User: The target is an ASCH domain-containing protein from Pyramidobacter.

Target sequence: MKALSVRQPYAWFIESGEKEVEYRTWKTDYRGDLLICASTNREPGIVEEFGVEGMKQCPAGVAVCVATLADIQPTEGIWGWILKNPRPVEYFPVKGKLHLFEVDDGLIRFSERRCKTPTELEQEPEFD

Starting nanobody, numbered sequentially: QVQLVESGGGSVQAGGSLRLSCAASGKLLFFKSLGWFRQAPGKEREGVAALRTSDGSTYYADSVKGRFTVSLDNAKNTVYLQMNSLKPEDTALYYCAAIFDEAPNPLNPKFYEYWGQGTQVTVSA

Backbone model:
């Protein structure tokens, strides 16, 4: 399966459905399922802004979901990758590469995991 | 679902001031581009002011430079537009907008994925 490396928390935002467009300075003719892989480096500030529960949604260095690359639209010198139907996968280690790369389909297992959205974590009551 | 809600619109005389606020359900710091846009009747939506959260850079339309200031209060999870020295030509419906990526042109509305419903600003002569 073709795969794309995305930095956390944005891989979580794609998995949860809150981020529907991924912008890149390059394009592809490929359309279809795309394995979203969390890169080894996270953006700083995830625990501070989303707490420990948010950090649990932000593993690094692993595959996290499959999303359908439905279209790529030009927007003022960059490309908007339209992502549909994110489906979580059981985490497995992935060594990401620049641009699109291949991951063995045999490693991909869809998960029954429910991905909490950033919005849901903000709205959940704080209980012990 | 990300939600943006503008407030602080109203009627004011020319030369007056208003401060618009935009509250968000998602953490605004992780929206790499935040912007204020406006649409007057019969005109296209245009960029007014924008902010990049990565470095705090601000961007303004030529028509508002020196009069408007965009800012982010991360503690309140709110983006503001301070509008001073208002003119009748500033009359419009004002929108808050956001996107998770850095917009190459932060004042271009086509880059923005999430939008508020707008707040009306009316400036009388």
């Amino acid at each position: 399966m073709k795969a794309l490396s995305v930095r956390q928390p944005y891989a979580w935002f794609i998995e949860s459905g809150e981020k529907e467009v991924e912008y890149r300075t390059w394009k592809t003719d490929y359309r279809g399922d795309l394995l979203i892989c969390a890169s080894t480096n996270r953006e700083p500030g995830i625990v501070e802004e989303f707490g420990v529960e948010g950090m649990k949604q932000c593993p690094a260095g692993v595959a996290v979901c499959v999303a359908t690359l439905a279209d790529i639209q030009p927007t003022e010198g960059i490309w908007g990758w339209i992502l549909k139907n994110p489906r979580p996968v059981e985490y497995f280690p992935v060594k990401g590469k620049l641009h699109l790369f291949e991951v063995d389909d045999g490693l991909i297992r869809f998960s029954e995991r429910r991905c909490k959205t950033p919005t849901e974590l903000e709205q959940e009551p704080e209980f012990d | 679902q990300v939600q943006l809600v503008e407030s602080g619109g109203g009627s004011v005389q020319a030369g007056g001031s208003l401060r618009l606020s935009c509250a968000a359900s998602g953490k605004l710091l992780f929206f790499k581009s935040l912007g204020w846009f406006r649409q007057a009747p019969g005109k296209e939506r245009e960029g007014v002011a924008a902010l990049r959260t990565s470095d705090g850079s601000t961007y303004y339309a030529d028509s508002v430079k020196g009069r408007f200031t965009v800012s982010l209060d991360n503690a309140k999870n709110t983006v503001y537009l301070q509008m001073n020295s208002l003119k009748p030509e500033d009359t419009a419906l004002y929108y808050c907008a956001a996107i998770f990526d850095e917009a190459p042109n932060p004042l271009n509305p086509k880059f923005y994925e999430y939008w508020g419903q707008g707040t009306q600003v009316t400036v009388s002569a």

Expert: All structures and binding outcomes here are predictions from modeled complexes, not measurements.

User: The binder's Glu113, in CDR3, touches target Glu20 and Val21 and hydrogen-bonds to the Glu20 backbone, despite the like charges. Does Glu113Lys weaken binding?

Expert: Yes, sharply, the predictions say. The mutant has no reliable docked position, so the cause is unclear, but a nearby acid evidently does not guarantee that lysine fits. The starting design remains the incumbent.

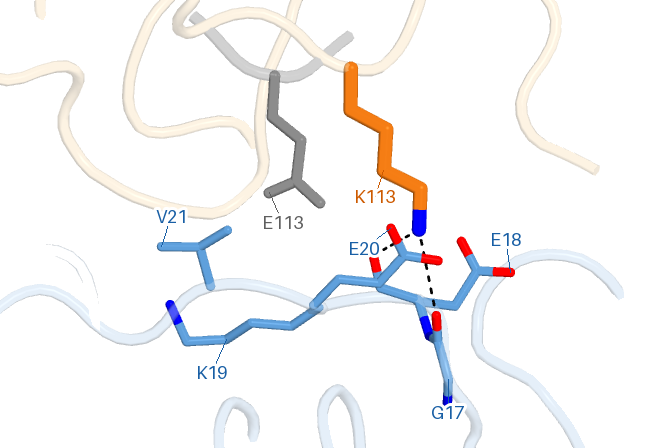
Glu113Lys near target Glu20 and Val21, with the old side chain gray, the new one orange and target residues blue. Only one of the repeated predictions is pictured each time, with dashes for its possible hydrogen bonds; the text follows the consensus of the predictions, so the two can differ.

User: Gly26 grazes target Glu122, Phe100 rests against target Tyr10, Phe13 and Lys19, and Tyr114 bonds to the target's Glu18 backbone. Do Gly26Pro, Phe100Trp and Tyr114Phe together cost us anything?

Expert: Yes, predicted binding falls. The modeled placement is uncertain, and no single mutation can be blamed.

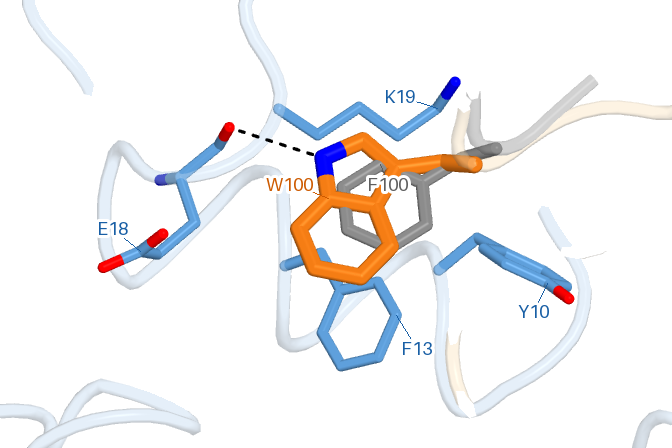
Phe100Trp beside target Tyr10, Phe13, Glu18 and Lys19.

User: Asp101 in CDR3 forms a salt bridge with target Lys19, touches Tyr23 and lies near Glu22. With Asp101Glu, should we expect improvement?

Expert: No, expect a steep decline, with no dependable pose. The charge is unchanged, so the extra methylene may push the carboxylate out of position.

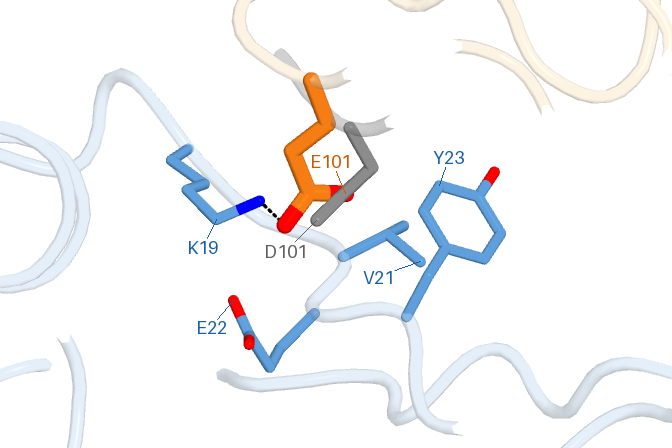
Asp101Glu near target Lys19, Glu22 and Tyr23.

User: Back to Phe100, against the target's Tyr10, Phe13 and Lys19. What is the expected effect of Phe100Asn?

Expert: It is expected to diminish binding greatly. The complex cannot be modeled with confidence. A small polar amide probably cannot replace a ring against two aromatic neighbors.

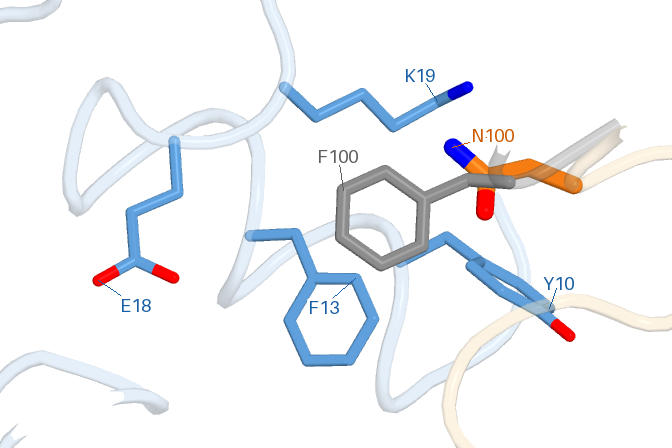
Phe100Asn beside target Tyr10, Phe13 and Lys19.

User: Lys32 touches target Tyr10, Asp101 pairs with target Lys19, and Tyr114 bonds to the target's Glu18 backbone. Is combining Lys32Leu, Asp101Leu and Tyr114Trp likely to strengthen binding?

Expert: No, it probably weakens it greatly, and no clear binding mode emerges. Leucine cannot keep the salt bridge, though the three effects are inseparable.

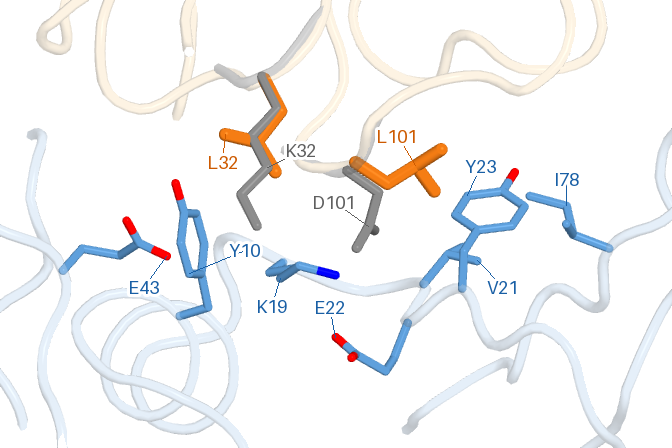
Asp101Leu and Lys32Leu, laid onto the earlier design's pose, near target Tyr10, Lys19 and Tyr23.

User: Does Phe100Tyr, on that ring facing target Tyr10, Phe13 and Lys19, weaken binding?

Expert: No, it is predicted to strengthen it. Tyr100 keeps those contacts and also touches and hydrogen-bonds to target Glu18, although the binder's Glu113 loses its backbone bond. The hydroxyl seems to add a polar anchor while preserving the aromatic fit. This mutant becomes the incumbent.

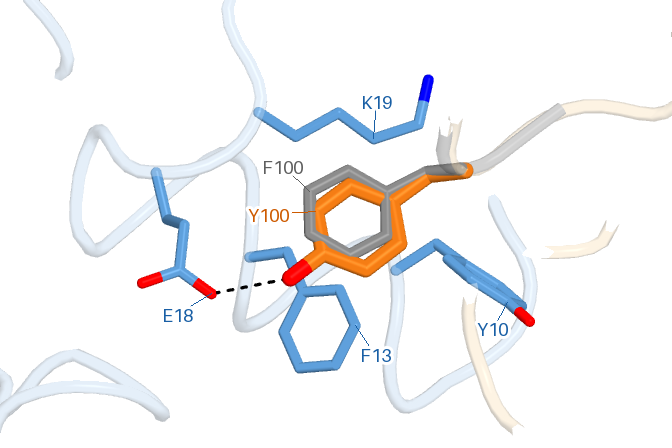
Phe100Tyr among target Tyr10, Phe13, Glu18 and Lys19.

User: Tyr114, at the end of CDR3, bonds to the backbone of target Glu18. Does Tyr114Lys cost us anything?

Expert: No, it gains predicted binding. Lys114 keeps that bond and adds packing and a salt bridge with Glu18, so charge pairing is the likely benefit. The binder's Gln1, Val2 and Asp101 gain hydrogen bonds, while its Lys27 and Asn74 each lose a contact. The new incumbent carries Phe100Tyr and Tyr114Lys.

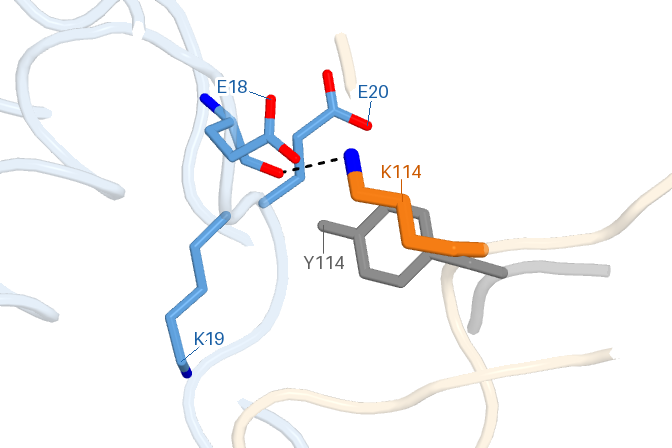
Tyr114Lys beside target Glu18, Lys19 and Glu20.

User: Asp55 in CDR2 has no lasting contact with the target. Should we expect Asp55Ser to improve the binder?

Expert: No, expect no meaningful change. Serine makes no lasting contact either, which probably explains the indifference. The incumbent keeps Asp55.

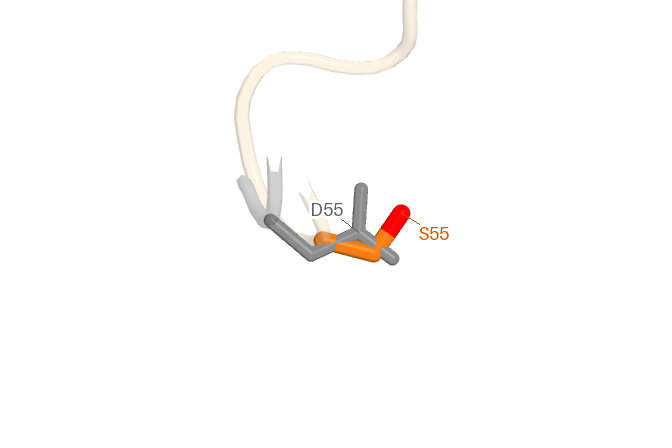
Asp55Ser, with no target residue close enough to draw.

User: Asp101 now bonds to the target's Tyr23 backbone as well as pairing with Lys19. What is the expected effect of Asp101Trp?

Expert: A large loss of binding is expected, and the docking becomes unreliable. An indole offers no negative charge and is probably too bulky here.

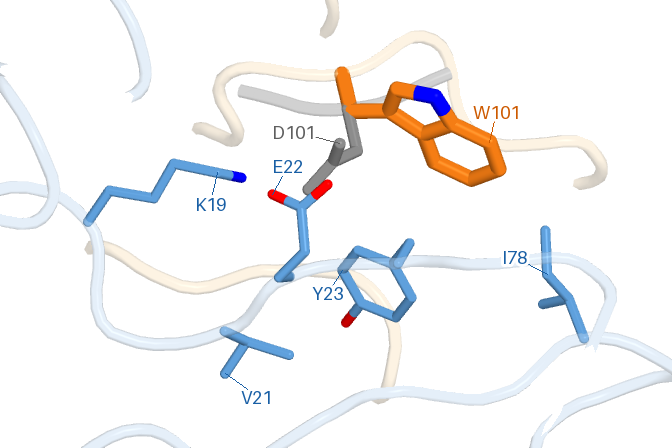
Asp101Trp near target Lys19, Glu22 and Tyr23.

User: Lys110's backbone bonds to target Tyr23, Glu113 lies along target Lys19 to Val21, and Lys114 pairs with target Glu18. Are Lys110Glu, Glu113Gln and Lys114Tyr together likely to strengthen binding?

Expert: No, they probably weaken it. Glu110 only brushes target Tyr23 and Thr75. Gln113 trades its bonds to the target backbone for one to Tyr23, and Tyr114 lacks the salt bridge. Undoing the earlier gain at 114 plausibly contributes, but the other two may matter as well.

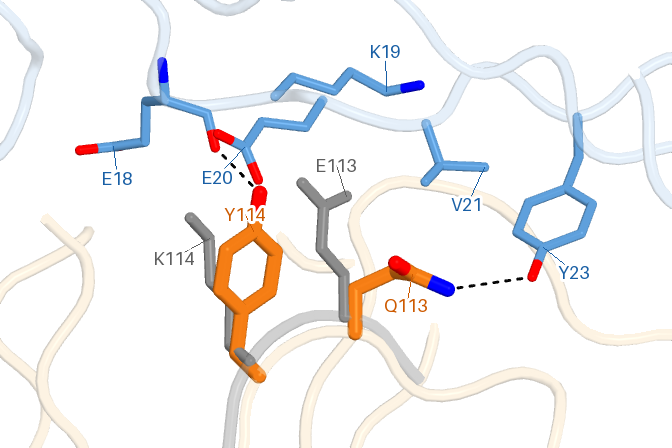
Glu113Gln and Lys114Tyr along target Glu18 to Val21 and Tyr23.

User: Does Asp101Asn, at the residue linking target Lys19 and Tyr23, weaken binding?

Expert: Yes, in the model it does. Asn101 still touches Tyr23, but the salt bridge becomes a hydrogen bond and the bond to Tyr23's backbone disappears. Since the two side chains are similar in size, the charge appears to matter.

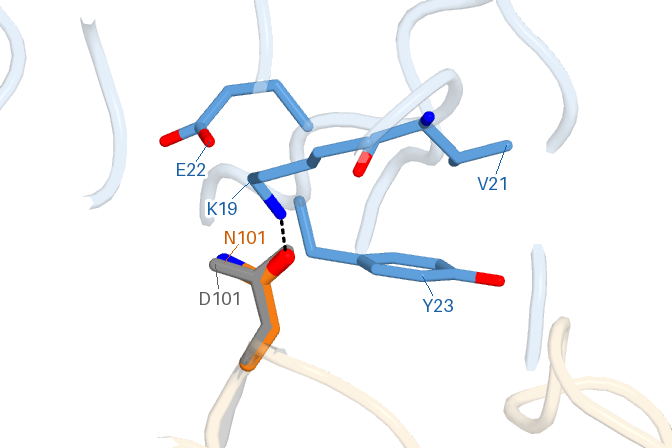
Asp101Asn beside target Lys19 and Tyr23.

User: Asp101 pairs with target Lys19, Asn105 bonds to target Glu76, and Phe111 covers target Tyr23, Thr75, Glu76 and Ile78. Do Asp101Gln, Asn105Gln and Phe111Leu cost us anything?

Expert: Yes, much of the predicted binding is lost. Gln101 hydrogen-bonds to Lys19 and Tyr23 without a salt bridge, and Gln105 bonds to Glu76's backbone. Leu111 has a backbone bond to Tyr23 but packs only against Thr75. Lost charge and reduced packing could both contribute.

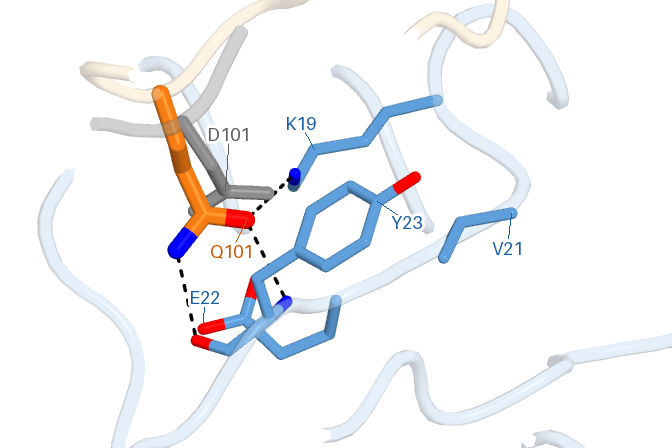
Asp101Gln near target Lys19, Glu22 and Tyr23.

User: Lys32 in CDR1 leans on target Tyr10. If we introduce Lys32Met, should we expect improvement?

Expert: No, expect a decline. Met32 holds no steady contact, and the binder's Val2 loses its hold on target Glu18. Methionine has similar length, so the missing amine may matter, perhaps because target Glu43 is within reach.

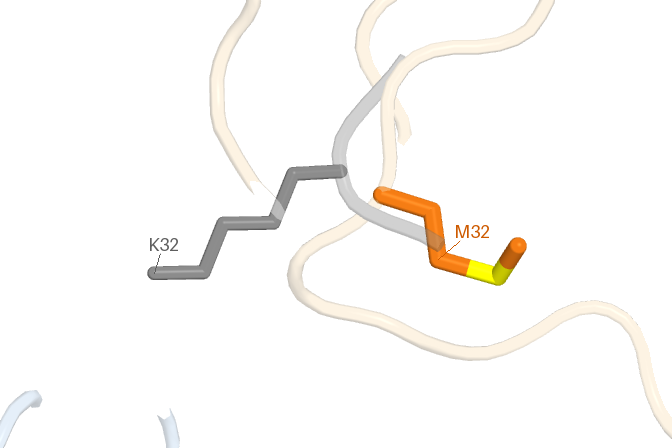
Lys32Met, with the old binder laid onto the new pose and no target residue close enough to draw.

User: What is the expected effect of Asp101Ile, again at the partner of target Lys19 and Tyr23?

Expert: It is expected to diminish binding severely, leaving no trustworthy pose. A branched hydrocarbon can supply neither the salt bridge nor side-chain hydrogen bonds.

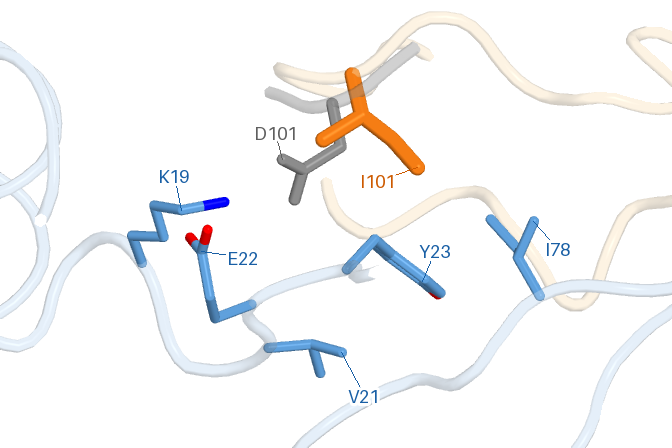
Asp101Ile near target Lys19, Glu22 and Tyr23.

User: Phe30 in CDR1 nestles among target Pro9, Tyr10, Phe13, Gly45, Ile46, Glu49 and Phe50. Tyr100 adjoins target Tyr10, Phe13, Glu18 and Lys19, and Asn108 bonds to target Glu76. Are Phe30His, Tyr100Ala and Asn108Ala likely to strengthen binding?

Expert: No, they probably weaken it drastically, and the model finds no convincing arrangement. Disturbing both rings on this largely hydrophobic patch is a plausible cause, though no mutation is isolated.

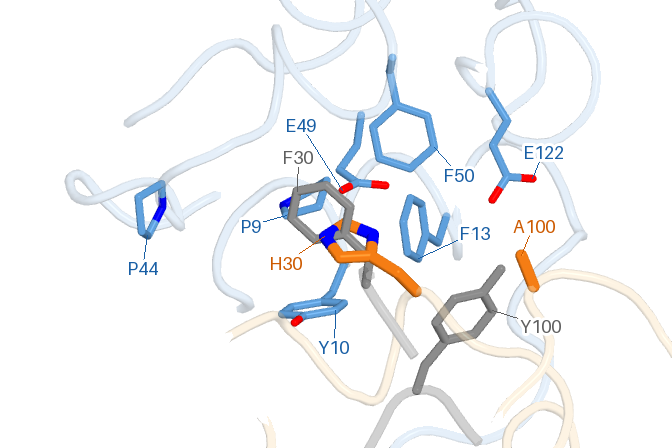
Phe30His and Tyr100Ala near target Pro9, Tyr10, Phe13 and Phe50.

User: Ile99 in CDR3 sits against target Tyr23. Does Ile99Ala weaken binding?

Expert: Yes, the predicted drop is large. Ala99 loses that contact, and the binder's Gln1 and Val2 lose contacts with target Gly17 and Glu18. A methyl group seems too small to reach the ring, and may support the loop less well.

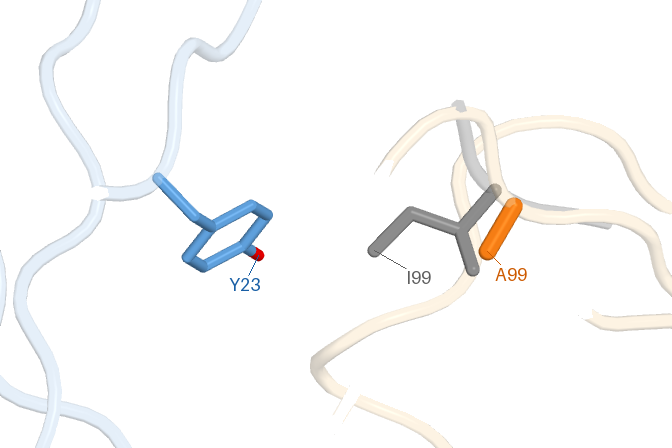
Ile99Ala beside target Tyr23.

User: Ile99 touches target Tyr23, Lys110's backbone bonds to it, and Ala103 has no steady partner. Do Ile99Val, Ala103Val and Lys110Asp cost us anything?

Expert: No, they gain predicted binding and give a new incumbent. Val99 still reaches Tyr23, Asp110 keeps the backbone bond, and Val103 grazes target Ile78. The binder's Lys32 gains a salt bridge with target Glu43, and its Lys27 regains target Phe50. The local contacts change too little to explain the gain or credit one mutation.

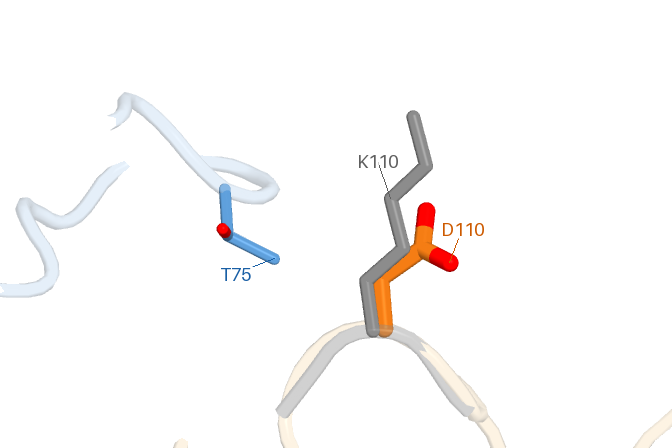
Lys110Asp near target Thr75.

User: Asp110 bonds to target Tyr23 through its own backbone. Should we expect improvement from Asp110Ser?

Expert: No, expect essentially the same binding. Serine keeps that bond, which suggests that a negative charge is unnecessary here. The incumbent stays.

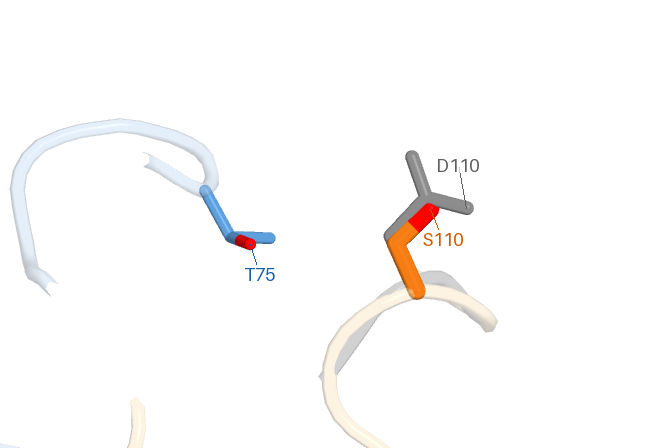
Asp110Ser near target Thr75.

User: Which design is best overall, and what does this target want?

Expert: The best carries Ile99Val, Phe100Tyr, Ala103Val, Lys110Asp and Tyr114Lys. It is predicted to bind far better than the start, with a confidently modeled interface.

Final sequence: QVQLVESGGGSVQAGGSLRLSCAASGKLLFFKSLGWFRQAPGKEREGVAALRTSDGSTYYADSVKGRFTVSLDNAKNTVYLQMNSLKPEDTALYYCAAVYDEVPNPLNPDFYEKWGQGTQVTVSA

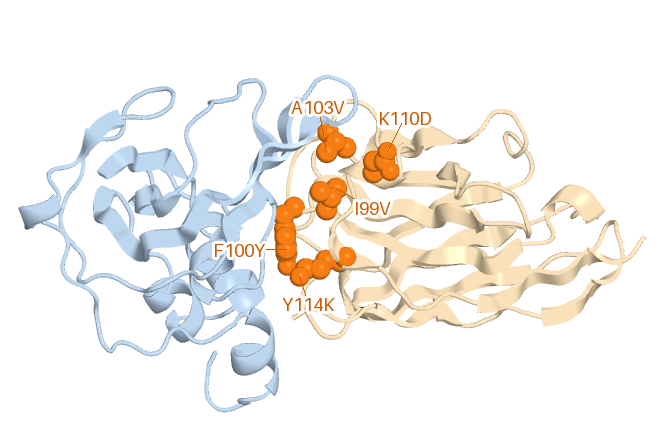
The final complex, with the target pale blue, the binder pale orange and side chains that differ from the start as orange spheres.

The predictions favor aromatic rings on the target's Tyr10 and Phe13 patch, particularly tyrosine at binder position 100, which also bonds to target Glu18. Binder Phe30 and Phe111 make broad contacts and look worth keeping, though neither is mutated alone. Position 99 appears to need a hydrophobic side chain large enough to reach target Tyr23, such as valine or isoleucine.

Among charged residues, they favor Asp101 opposite target Lys19, where both length and charge seem to count, Lys114 opposite target Glu18, and Lys32 near target Tyr10 and Glu43. Binder positions 55 and 110 tolerate serine. They disfavor replacing Asp101, reversing the charge of Glu113, putting methionine at 32, or shrinking 99 to alanine or 100 to asparagine.